Designing a nanobody against a YolD-like protein

The surface we want to cover, on a YolD-like family protein from a Clostridiaceae bacterium, poses a problem of mixed chemistry. Leucines, threonines and tyrosines lie among charged side chains and exposed backbone. A binder has to bury the greasy parts while leaving the polar groups with partners.

Here is the target: MKLERLITKGVQQNIPIEIQILLWNMQNKLRKQQKEINYLQVYRLEAIQKHLQLIEHTAEQPFYQMSYYCVVENAVTEKVYIIETDYHTKLVETMLLASEY

And here is our starting nanobody: QVQLVEYGGGSVQAGGYLRLSCVASGSVSRITLMGWYRQAPGKERELVASIFTASGTIYADSVKGRFTISRDNAKNTVYLQMNSLKPEDTAVYYCAAIVGRRRRRAYWGQGTQVTVSS

Every structure and effect I describe comes from computation, and none is confirmed by experiment. Numbering runs sequentially along each chain, without an antibody scheme.

At the outset, the binder's CDR2 lies against the target's Leu6, Thr8, Thr94, Leu96 and chain end. CDR3 reaches the target's Tyr39 and Thr85, while framework residues Tyr37 and Trp108 meet the target's Tyr87. Each mutant is compared with the best design so far, which I call the baseline.

We begin with F52I, whose predicted effect on binding is a reduction. The binder's Phe52, in CDR2, rests against the target's Thr94, Leu96 and Tyr101. With isoleucine, no reliable bound arrangement emerges. Presumably a smaller, branched side chain cannot cover that patch as a flat ring does.

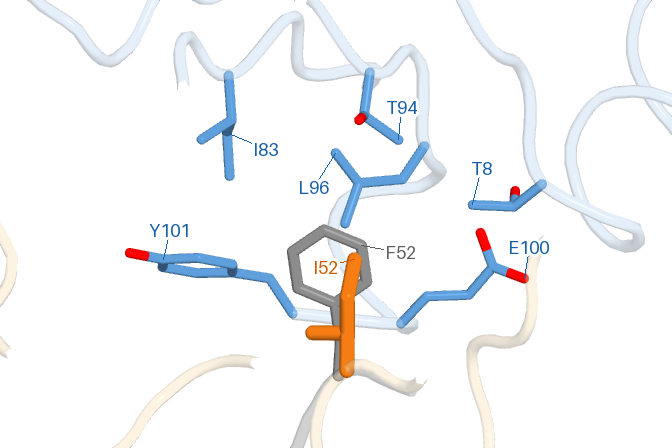
F52I near the target's Thr94, Leu96 and Tyr101, with the old side chain gray, the new one orange and target residues blue. These views use one predicted model apiece and draw its polar contacts as dashes; the description keeps to bonds found in a majority of the models.

By the model's reckoning, the G56S mutant is a weaker binder than the baseline. Gly56, also in CDR2, forms a backbone-to-backbone hydrogen bond with the target's Glu100. With serine the placement becomes uncertain, suggesting that this close approach leaves little room for a side chain.

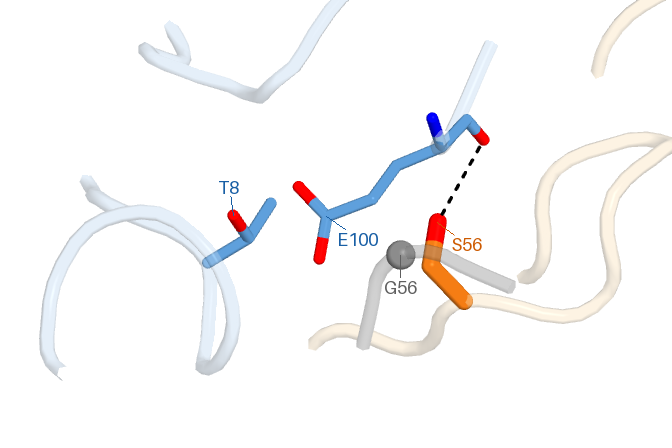
G56S beside the target's Thr8 and Glu100.

G56Y renders the binder less sticky toward the target in the prediction. A bulky ring now sits where glycine meets the backbone of the target's Glu100, and the complex is again poorly defined. Crowding is a plausible cause.

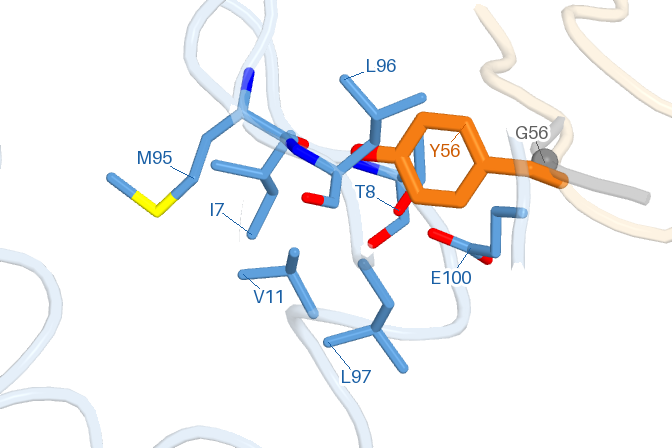
G56Y laid onto the earlier design's pose, near the target's Thr8, Leu96 and Glu100.

Swap in T32L and the binder is expected to bind much like the baseline. Thr32, in CDR1, only grazes the target's Tyr101, whereas leucine packs against it. Meanwhile, the binder's Arg101 loses contact with the target's Tyr39, and its Arg104 loses a hydrogen bond to the target's Thr85. Gain and losses may cancel, and threonine stays.

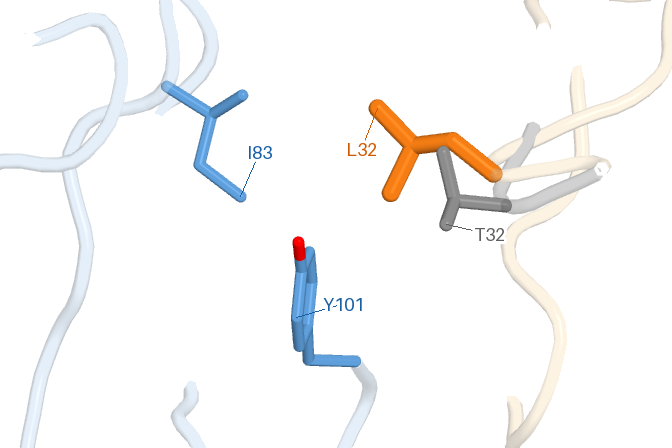
T32L with the target's Ile83 and Tyr101.

L33F weakens predicted binding. Leu33, in CDR1, just brushes the target's Thr85 and Tyr87. You might expect a larger ring to close the gap, but the mutant finds no convincing fit. Perhaps the space is the wrong shape for it. Our baseline remains the starting design.

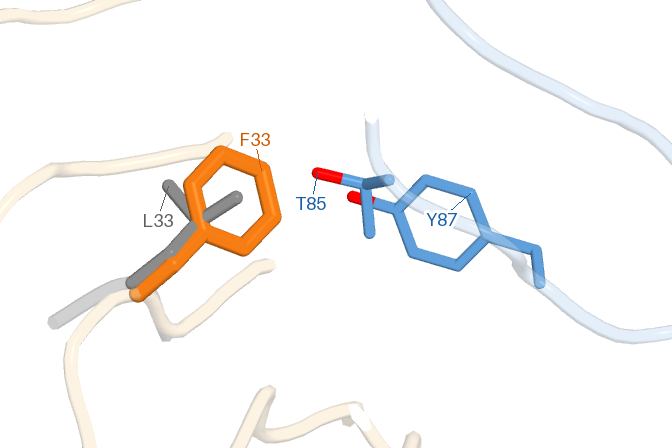
L33F beside the target's Thr85 and Tyr87.

The computed effect of I98V is a large improvement. This CDR3 residue packs against the target's Thr85 and Tyr87 both before and after, so the differences lie elsewhere. The binder's Arg104 gains packing on the target's Thr85, a backbone-to-backbone hydrogen bond with Asp86 and a hydrogen bond to Tyr101. The binder's Arg102 gives up its hydrogen bond to the target's Gln61. I infer that trimming one carbon lets the loop settle against the target's strand. This mutant becomes the baseline.

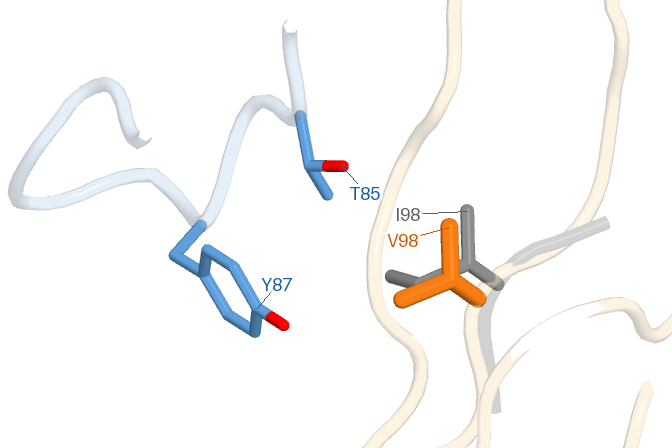
I98V with the target's Thr85 and Tyr87.

By the model's estimate, S55N/G56K/I58L/R102N is a far weaker binder than the baseline. Before these replacements, the binder's Ser55 and Gly56 bond to the backbone of the target's Glu100, Ile58 packs on the target's Leu6 and Thr8, and Arg102 skims the target's Tyr39. Afterward, there is no dependable pose. Losing Gly56 is a suspect, given the earlier mutants, but we cannot apportion the blame.

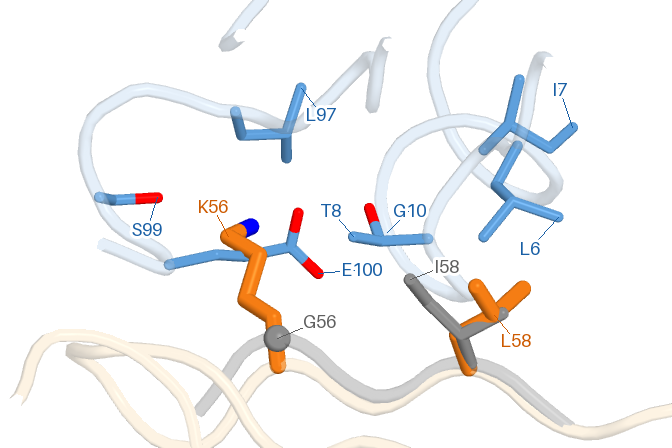
I58L and G56K laid onto the earlier design's pose, near the target's Leu6, Thr8 and Glu100.

F52L makes the modelled binder much less sticky. In this baseline, Phe52 touches the target's Thr8 as well as Thr94, Leu96 and Tyr101. Leucine, like isoleucine, leaves the docking unresolved, so hydrophobicity alone seems insufficient here.

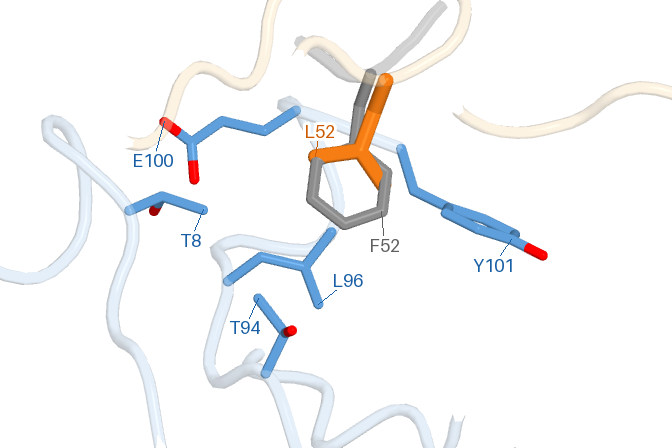
F52L among the target's Thr8, Thr94, Leu96 and Tyr101.

Put in I58R and we end up with a far weaker predicted binder. Ile58, in CDR2, lies on the target's Leu6 and Thr8, and with arginine the model cannot place the binder securely. A long, charged side chain probably suits this largely nonpolar contact poorly.

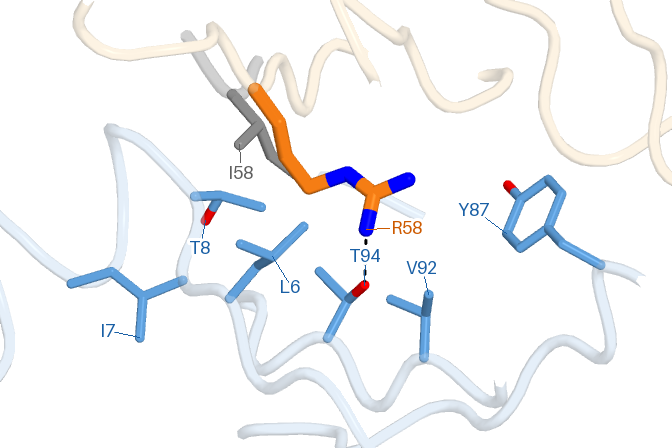
I58R near the target's Leu6, Thr8 and Thr94.

G56Y, now on the baseline carrying Val98, sharply weakens computed binding. Glycine's backbone bond to the target's Glu100 again gives way to an uncertain complex. The change in CDR3 apparently does nothing to accommodate tyrosine in CDR2.

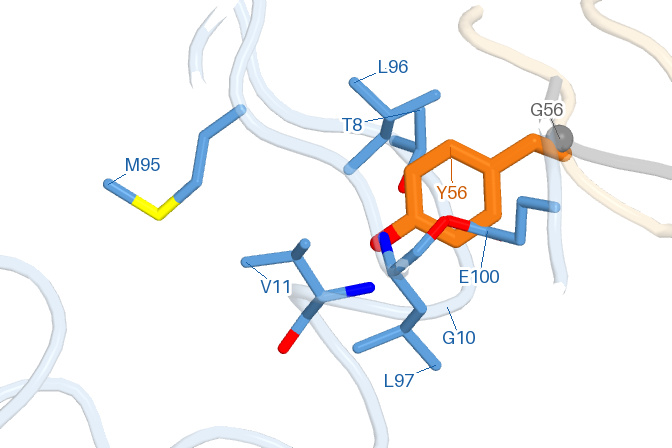
G56Y laid onto the earlier design's pose, near the target's Thr8, Val11 and Glu100.

The predicted effect of R104P, judged against the baseline, is an improvement. Arg104, in CDR3, packs on the target's Tyr39, Ile83 and Thr85 and hydrogen-bonds to Thr85 and Tyr101. Proline sheds those bonds and the Ile83 contact, but keeps the packing on Tyr39 and Thr85 and the backbone bond to Asp86. Arginine's polar tip therefore looks dispensable, and a nonpolar side chain may sit more comfortably. We carry proline forward.

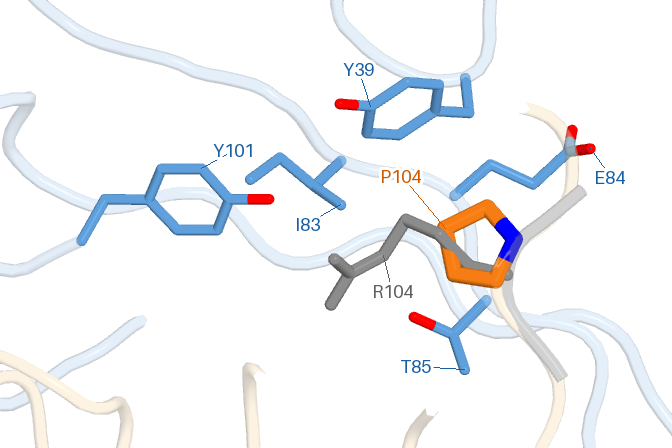
R104P with the target's Tyr39, Ile83, Thr85 and Tyr101.

As the model sees it, F52L on this new baseline is a much weaker binder. The ring's contacts with the target's Thr8, Thr94, Leu96 and Tyr101 have no trustworthy counterpart in the mutant. That strengthens the case for a broad aromatic face here.

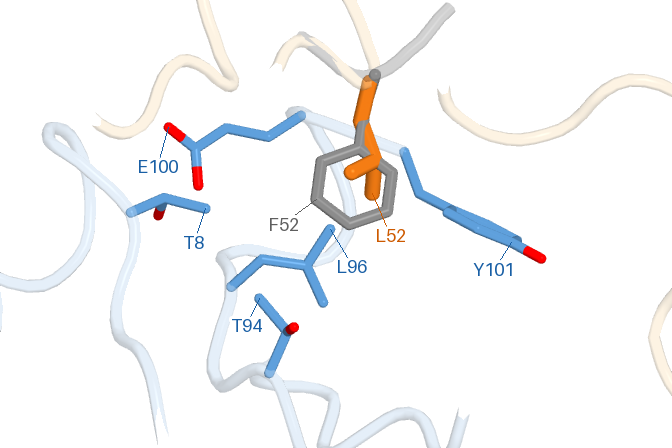
F52L laid onto the earlier design's pose, among the target's Thr8, Thr94, Leu96 and Tyr101.

P104L renders the binder stickier in the calculation. Leucine retains proline's packing on the target's Tyr39 and Thr85 and its backbone bond to Asp86. Over in CDR2, the binder's Ala54 gains a backbone-to-backbone hydrogen bond with the target's Tyr101. Leucine may fill its site better and subtly reseat the binder. It joins Val98 in the baseline.

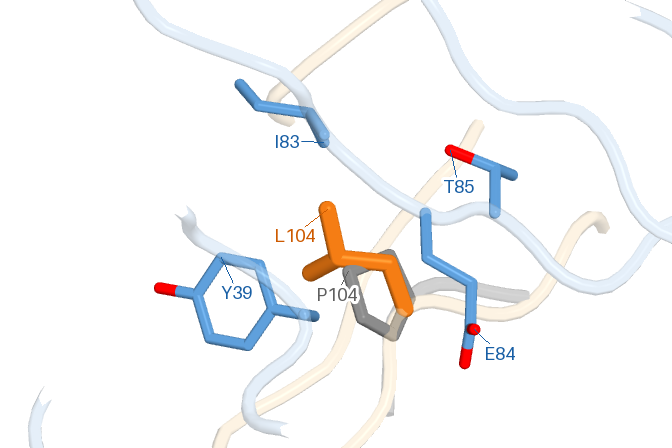
P104L with the target's Tyr39, Ile83, Glu84 and Thr85.

Swap in G56P and the binder is expected to be far weaker. Where glycine bonds to the backbone of the target's Glu100, proline yields no credible pose. It restricts the backbone and lacks an amide hydrogen, but since serine and tyrosine also fare badly, simply having a side chain may be the trouble.

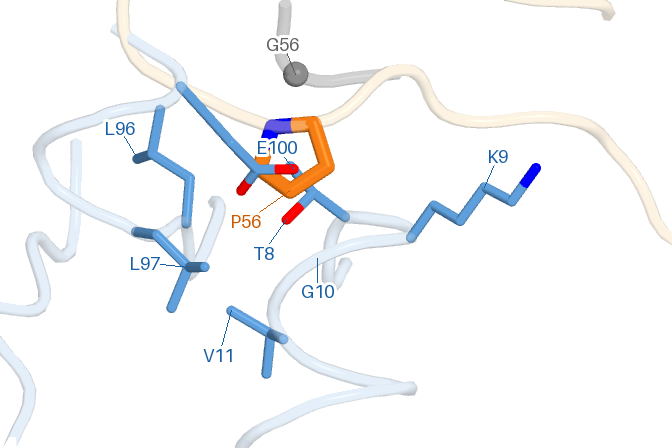
G56P laid onto the earlier design's pose, near the target's Thr8, Lys9 and Glu100.

L104V greatly weakens predicted binding. Yet valine still touches the target's Tyr39 and Thr85 and keeps the backbone bond to Asp86. The binder's Ala54 loses its bond to the target's Tyr101, while the binder's Arg101 gains a backbone hydrogen bond to the target's Tyr39. These contacts hardly explain so large a drop. Branching right beside the backbone, which leucine and proline avoid, might fit awkwardly. Leucine stays in the baseline.

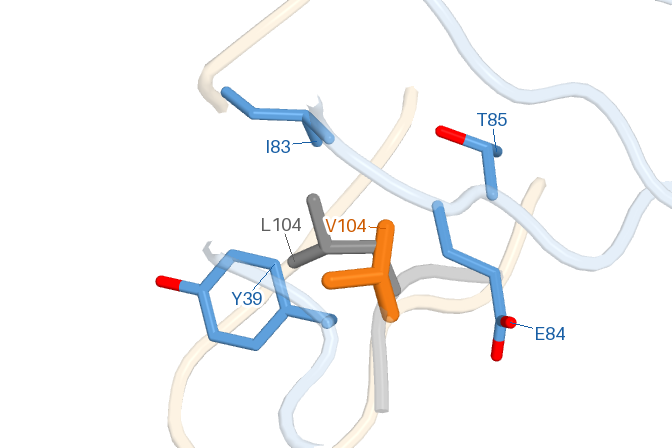
L104V with the target's Tyr39, Ile83, Glu84 and Thr85.

The modelled effect of A54G/S55G/G100L/L104P is an improvement. The binder's Gly100 has no steady partner, whereas Leu100 packs on the target's Tyr39. Gly54 gives up alanine's packing on the target's Glu100 and backbone bond to Tyr101, and only skims that region. Gly55 preserves the backbone bond to the target's Glu100, and Pro104 keeps the contacts that Leu104 makes. The binder's Val98 slips off the target's Tyr87. Extra burial of Tyr39 is an attractive explanation, but we cannot credit any single replacement. All are carried forward.

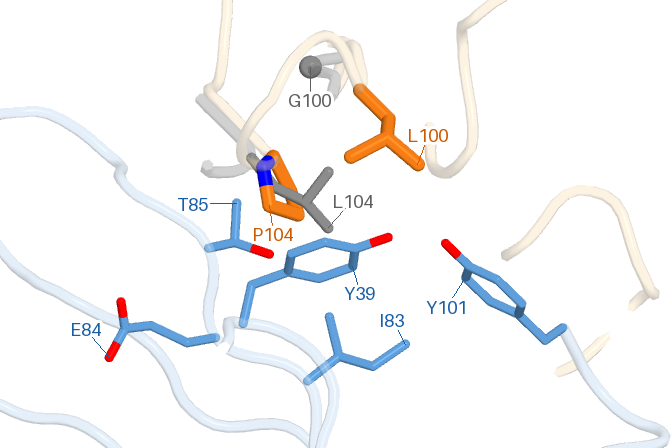
L104P and G100L with the target's Tyr39, Ile83, Thr85 and Tyr101.

That mutant is our best overall, with a confidently modelled interface and far better predicted binding than the start. Relative to the starting design, it carries A54G/S55G/I98V/G100L/R104P.

Its sequence is: QVQLVEYGGGSVQAGGYLRLSCVASGSVSRITLMGWYRQAPGKERELVASIFTGGGTIYADSVKGRFTISRDNAKNTVYLQMNSLKPEDTAVYYCAAVVLRRRPRAYWGQGTQVTVSS

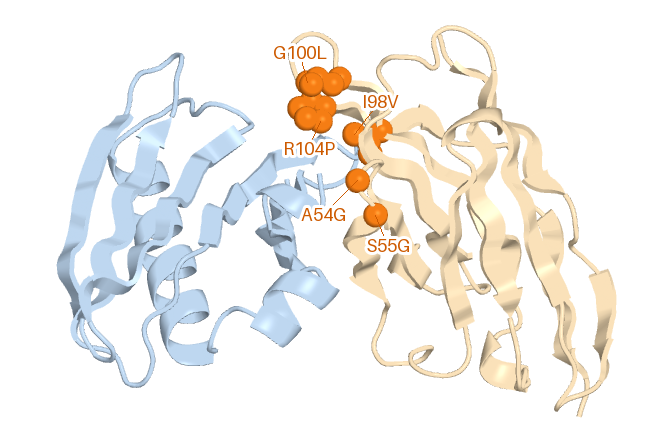
The whole final complex, with the target pale blue, the binder pale orange and side chains that differ from the start as orange spheres.

So what does this target want? In CDR2, the predictions favor an aromatic Phe52 over the target's Thr8, Thr94, Leu96 and Tyr101, and a nonpolar Ile58 against its Leu6 and Thr8. They favor glycine at binder position 56, within a stretch that bonds to the backbone of the target's Glu100 and Lys9.

In CDR3, they favor a compact Val98 against the target's Thr85, and leucine or proline at position 104, touching the target's Tyr39 and Thr85 and pairing with the backbone of Asp86. The best design also sets Leu100 on the target's Tyr39, and Tyr37, Ala106 and Trp108 around its Tyr87. Salt bridges join the binder's Glu44 and Arg103 to the target's Lys2 and Glu84, respectively, though none of these supporting contacts is tested alone.

On the binder, the predictions argue against a side chain at 56, an aliphatic replacement at 52, arginine at 58, phenylalanine at 33 and valine at 104. They favor close backbone pairing, supported by nonpolar side chains of just the shape each site accepts.